# Shaping a minibinder against the CH-rich domain of yeast Upf1

Target sequence: SPSASDNSCAYCGIDSAKCVIKCNSCKKWFCNTKNGTSSSHIVNHLVLSHHNVVSLHPDSDLGDTVLECYNCGRKNVFLLGFVSAKSEAVVVLLCRIPCAQTKNANWDTDQWQPLIEDRQLLSWVAEQPTEEEKLKARLITPSQISKLEAKWRSN

Starting binder sequence: QLEGYELHVVSVTRRDSFGRRVSSSLILIPPEDITEEDIDEIIEELSDIFPPEVIRAIRRALRRYRRRRRRR

Folding the sequences together gives this model.
Amino acid sequence: SPSASDNSCAYCGIDSAKCVIKCNSCKKWFCNTKNGTSSSHIVNHLVLSHHNVVSLHPDSDLGDTVLECYNCGRKNVFLLGFVSAKSEAVVVLLCRIPCAQTKNANWDTDQWQPLIEDRQLLSWVAEQPTEEEKLKARLITPSQISKLEAKWRSN
Amino acid sequence: QLEGYELHVVSVTRRDSFGRRVSSSLILIPPEDITEEDIDEIIEELSDIFPPEVIRAIRRALRRYRRRRRRR
């Protein structure tokens, strides 16, 4: 389909498949850079919109994947983290509560780490754009972002 | 941190403790030059953690990865 690239960041226009994340509630895409914001664009959007379910890009390393807890299926990305299974070859996502706190032999929950740190997704989940990509991105201000988010919310 | 690793997603349908069908995804980080012996060792380590349908999916994915690496 010739539709405009729906997978470009709705704030700044970056469209690198490894960098953009889809908000499943509104179907818009956002990159994982903090250009002009204190949180990465995806995290900033999720906080302002009160959305919390995300999907990865089909052409990213993890493919078209909805981030969800392996054990219970919870999708709230602010509650998700990861642990290694007994083997270093397998990693699962677990929600912090209750699945990562439930004591059992399946996981080393002391090693649980959240997917969102320092107000952005971990880089292996969503990459940072290159400096060249950032320089070519649309300049956008916090005021413009607030207006966009308010407009989207009223629809 | 998993930066720099080759990551693969395995999706499998299983049943939860209430008998409901759920789709579960997990991430594989296969060793670069994986052998059949490595696969057997990984599966043995995981056999008491995951149900049989998940174990079969993991084994298939590791073997598929190994075949692709050997063709390179």

The target is the CH-rich domain of the ATP-dependent helicase NAM7 (Upf1) from Saccharomyces cerevisiae, and the binder is a 72-residue miniprotein. All structures and binding outcomes here are computed by a model, not measured.

The site centres on a target strand running from V90 to L93. Binder I27 and I29 form backbone hydrogen bonds with target V91 and A89, respectively. Binder L2, L7 and I27 share a hydrophobic patch made of target L62, V91 and W124, while binder F50 meets another that includes target Y70, V92 and W107. The binder's first helix lies beside the target loop carrying K86 and S87.

Each variant is made from, and compared with, the reference: the best design so far, initially the starting sequence.

## 1. L26I + I29V + D48E

With L26I + I29V + D48E, the prediction stays about level, and the reference is unchanged. On the binder's second strand, I26 settles against target Y70 and V92, which leucine only grazes. Binder V29 keeps its backbone bond but shifts its packing from target V91 to A89, and binder E48 preserves the salt bridge to target K86. These conservative changes appear to rearrange contacts without a net benefit.

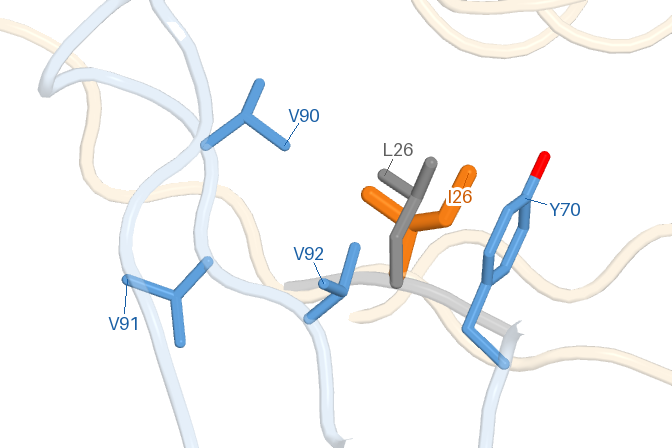
L26I, with the old side chain in gray, the new one in orange, and target Y70, V90, V91 and V92 in blue. These views use one predicted model apiece and draw its polar contacts as dashes; the text goes by what most predictions agree on, which may be fewer bonds.

## 2. L28I

L28I ranks slightly worse and is dropped. Binder L28, on the second strand, brushes target A89 and V90, whereas isoleucine brushes only A89. Moving the branch closer to the backbone may fit less comfortably, but contacts are also gained elsewhere, so the small setback has no clear explanation.

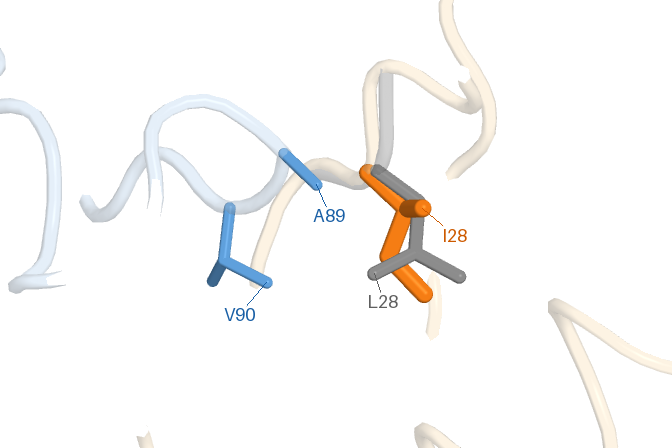
L28I beside target A89 and V90.

## 3. E3L + L7I + L28I + E45F

The modelled interface deteriorates sharply with E3L + L7I + L28I + E45F, and none is retained. The binder cannot be placed reliably, leaving no new contacts to interpret. In the reference, binder E3 and E45 hydrogen-bond to target S123 and S87, which leucine and phenylalanine side chains cannot do. That loss may contribute, although the blame cannot be assigned to any one substitution.

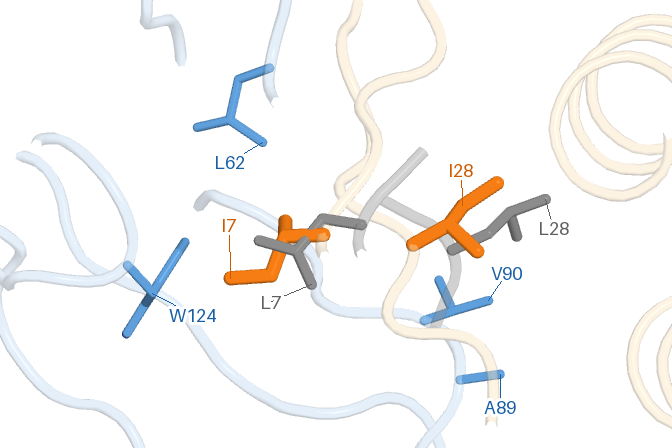
L7I and L28I with target L62, A89, V90 and W124.

## 4. S23N + I29R + D48N

S23N + I29R + D48N roughly ties with the reference, which stays. Binder R29 gives up packing against target V91 but adds hydrogen bonds to target S84 and the E88 backbone. Neutral N48 in the binder loses the salt bridge to target K86, while binder position 23 remains at the fringe of target E68. The gains and losses may cancel.

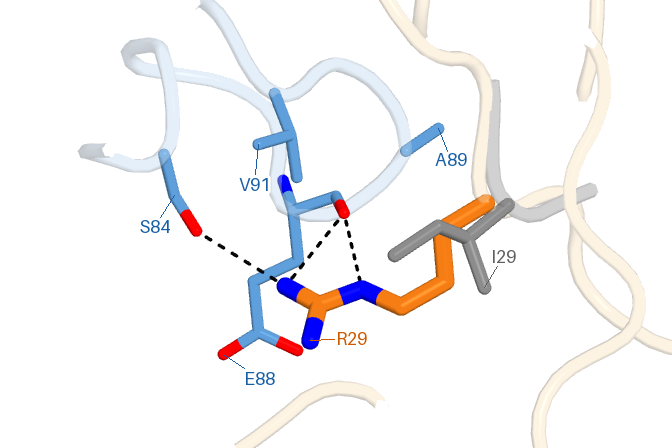
I29R among target S84, E88, A89 and V91.

## 5. I29F

I29F comes out far behind in the prediction and is discarded. Locally it looks attractive: this binder loop residue keeps its backbone bond and rests against target A89, V91 and W124. However, binder L2 loses target V91, and binder E3 and R14 lose hydrogen bonds to target S123 and Y70. The rigid ring plausibly competes with the binder's N-terminus for space, which the flexible arginine of variant 4 could avoid. Always look beyond the substituted residue.

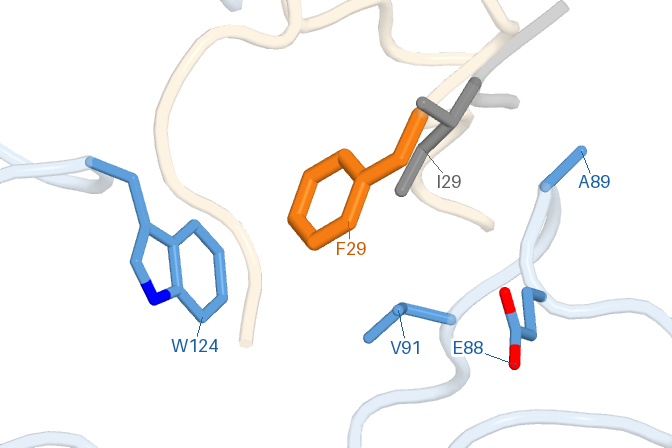
I29F with target E88, A89, V91 and W124.

## 6. I49E

I49E improves the modelled interface and becomes the reference. In the binder's first helix, I49 lies against target K86, N106 and W107. Glutamate exchanges the W107 contact for target A85 and hydrogen-bonds to the K86 backbone. It probably suits this loop because its methylene groups can pack while its carboxylate accepts a hydrogen bond. Despite the nearby lysine, the new bond is not a salt bridge.

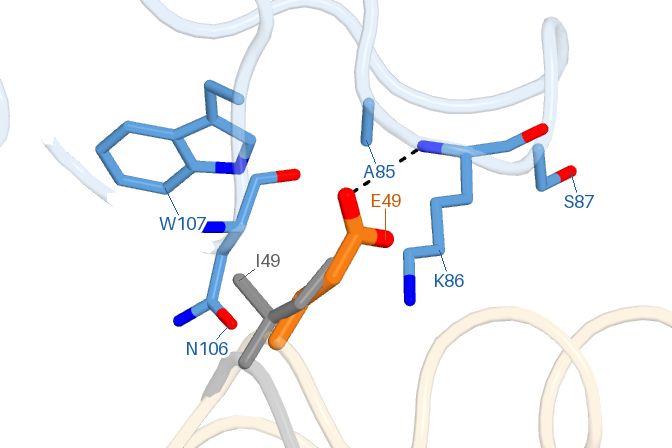
I49E with target A85, K86, S87, N106 and W107.

## 7. L2F + S11N + I42L

L2F + S11N + I42L ranks better, and all three are carried forward. Binder F2 retains leucine's contacts with target V91 and W124 and also reaches target F82. Binder position 11 makes no lasting contact in either form, and position 42 stays against target A89. An aromatic ring among aromatic neighbours is an appealing explanation, but L2F is not tested alone.

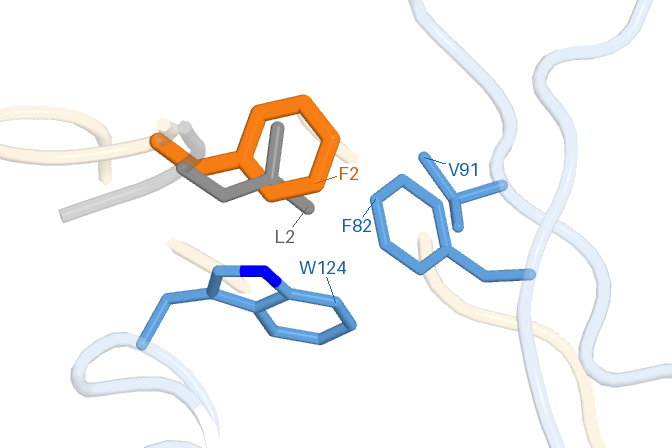
L2F beside target F82, V91 and W124.

## 8. Q1H + I29E + V54L

Q1H + I29E + V54L falls far behind in the prediction and is set aside. The model finds no trustworthy arrangement for this complex. In the reference, binder Q1 meets target F82, binder I29 covers target A89 and V91, and binder V54 skims target Y70. A carboxylate beside the nonpolar patch could be costly, but variant 4 tolerates a charge at position 29, and the cause remains unresolved.

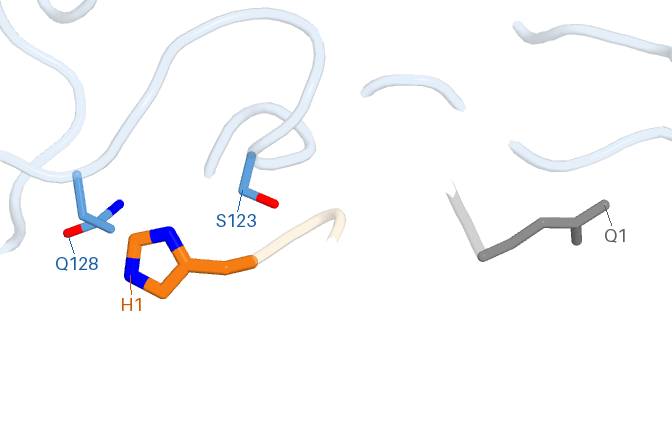
Q1H near target S123 and Q128, with the old binder laid onto the new pose.

## 9. S25T

S25T leaves the ranking essentially unchanged and is not adopted. On the binder's second strand, serine only grazes target Y70, while threonine hydrogen-bonds to target E68. Other hydrogen bonds appear too, but binder I27 loses its packing against target V91, and binder E49 against target N106. Extra hydrogen bonds need not mean a better interface.

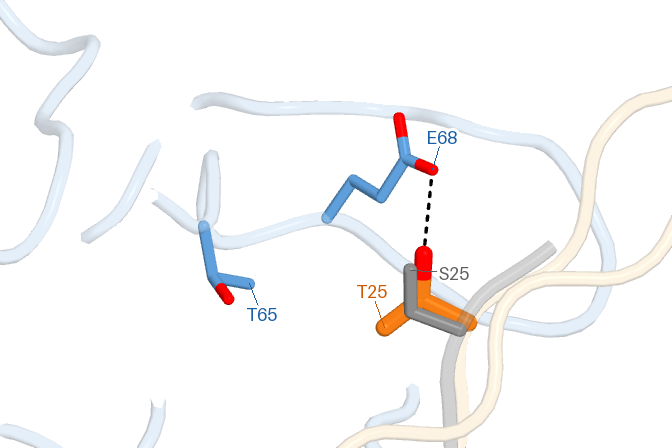
S25T with target T65 and E68.

## 10. E45Q + L46Y + E49V

The combination E45Q + L46Y + E49V ranks worse, so the reference stands. Binder L46 simply rests against target S87 and V90, whereas tyrosine forms a hydrogen-bond network along that segment. Binder position 45 remains peripheral. Binder V49 cannot keep glutamate's bond to the target K86 backbone, and binder F50 loses target W107. Giving up the helpful E49 may matter, as may the cost of accommodating a bulky polar ring.

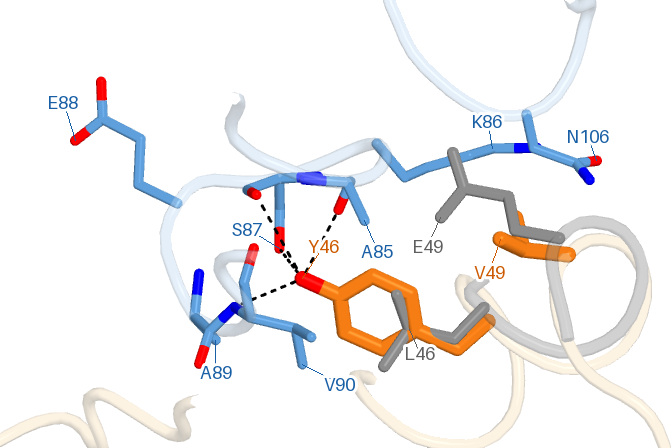
L46Y and E49V beside target A85 through V90 and N106.

## 11. S17P

With S17P the modelled interface deteriorates, and serine stays. Neither residue at this binder loop position holds a steady contact with the target, yet binder S24 loses its hydrogen bond to the target Y70 backbone. Proline restricts backbone geometry and lacks an amide hydrogen, so it may reshape the loop and shift the adjoining strand.

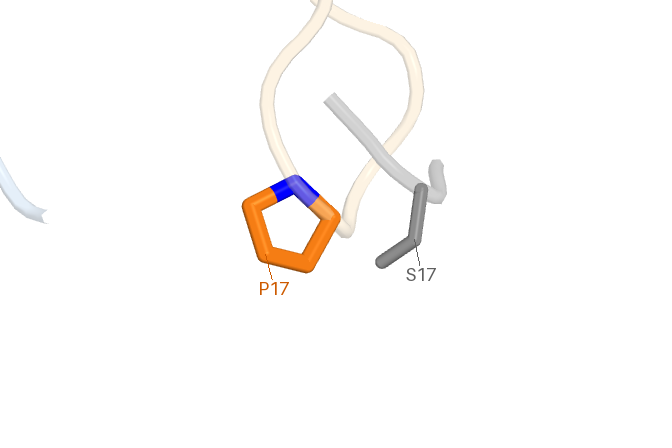
S17P, with no target residue close enough to be drawn.

## 12. R14H + D16N + L26V + R70A

R14H + D16N + L26V + R70A comes out ahead in the prediction and becomes the reference. On the binder's first strand, H14 keeps arginine's packing and hydrogen bond with target Y70 but releases the target N71 backbone. Binder N16 takes up that bond, where aspartate had no stable contact, and binder S17 now bonds to N71 too.

Binder position 26 moves its packing from target V90 to Y70 and V92, while binder position 70 stays out of the interface. Closer engagement of the target's Y70–N71 loop plausibly explains the gain, though the credit belongs to the set.

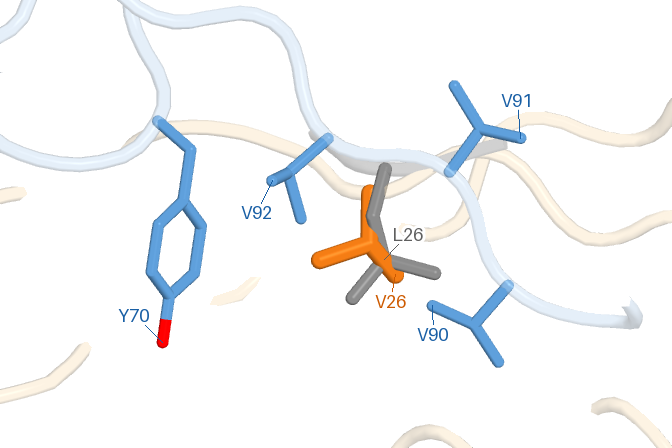
L26V with target Y70, V90, V91 and V92.

## 13. D48E

D48E makes no appreciable difference to the ranking, so aspartate remains. Binder position 48 trades its salt bridge with target K86 for a hydrogen bond from its own backbone to target N106. Together with variant 4, this suggests that the salt bridge is dispensable.

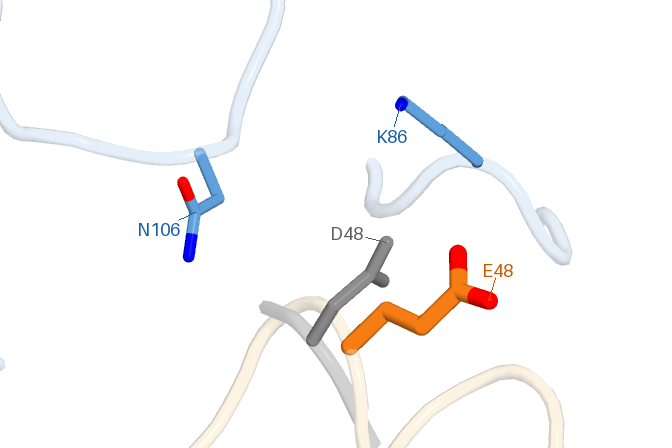
D48E with target K86 and N106.

## 14. V9G + S25T + I29V + P30V

V9G + S25T + I29V + P30V ranks worse and is not kept. Glycine removes the binder side chain that covers target L62 and T65, although binder T25 now reaches T65. Binder V29 and F2 both lose target V91, and F2 also loses target F82. Binder position 30 remains off the interface. Thinner hydrophobic coverage and a more flexible backbone could each contribute.

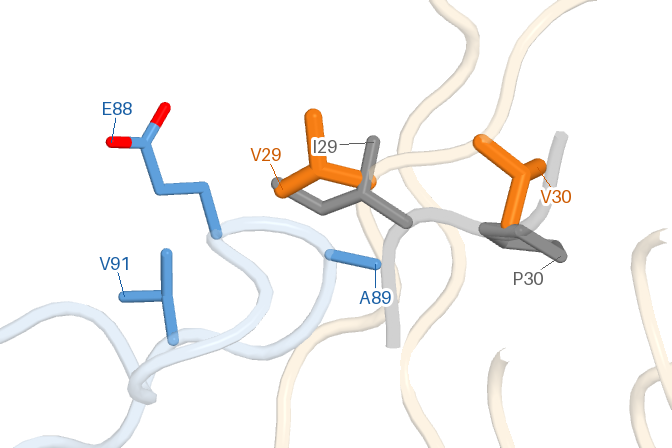
I29V and P30V near target E88, A89 and V91.

## The resulting design

The best design is variant 12, which carries L2F + S11N + R14H + D16N + L26V + I42L + I49E + R70A. It ranks far better than the start, and its interface is predicted with confidence.

Final binder sequence: QFEGYELHVVNVTHRNSFGRRVSSSVILIPPEDITEEDIDELIEELSDEFPPEVIRAIRRALRRYRRRRARR

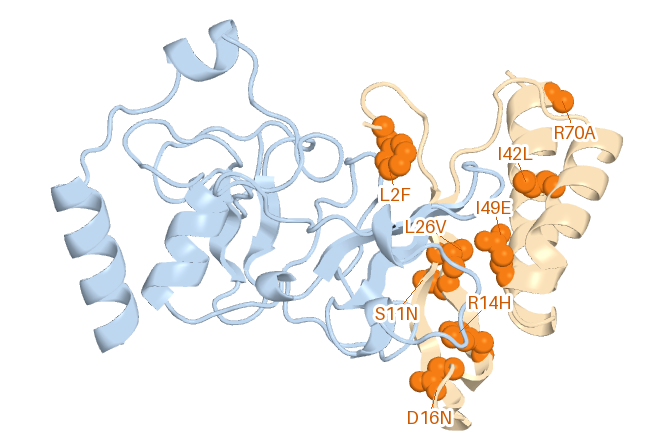
The whole final complex, with the target in pale blue, the binder in pale orange, and side chains that differ from the start as orange spheres.

## What this target wants from a binder

The predictions favor backbone pairing of binder I27 and I29 with target V91 and A89, flanked by hydrophobic side chains. Aromatic binder F2 covers target F82, V91 and W124, aliphatic binder L7 and V9 cover target L62, and binder V26 and F50 meet target Y70 and V92.

At the target's loops, they favor polar groups that reach the backbone. Binder E49 beside target K86 has the most direct support, while binder H14 and N16 beside target Y70 and N71 are supported only as part of a set. Binder position 48 appears permissive.

They argue against phenylalanine at binder position 29, proline at 17 and, mildly, isoleucine at 28. Less certainly, because these come in combinations, they discourage glycine at 9, glutamate at 29, tyrosine at 46, and hydrophobic replacements for the glutamates at 3, 45 and 49.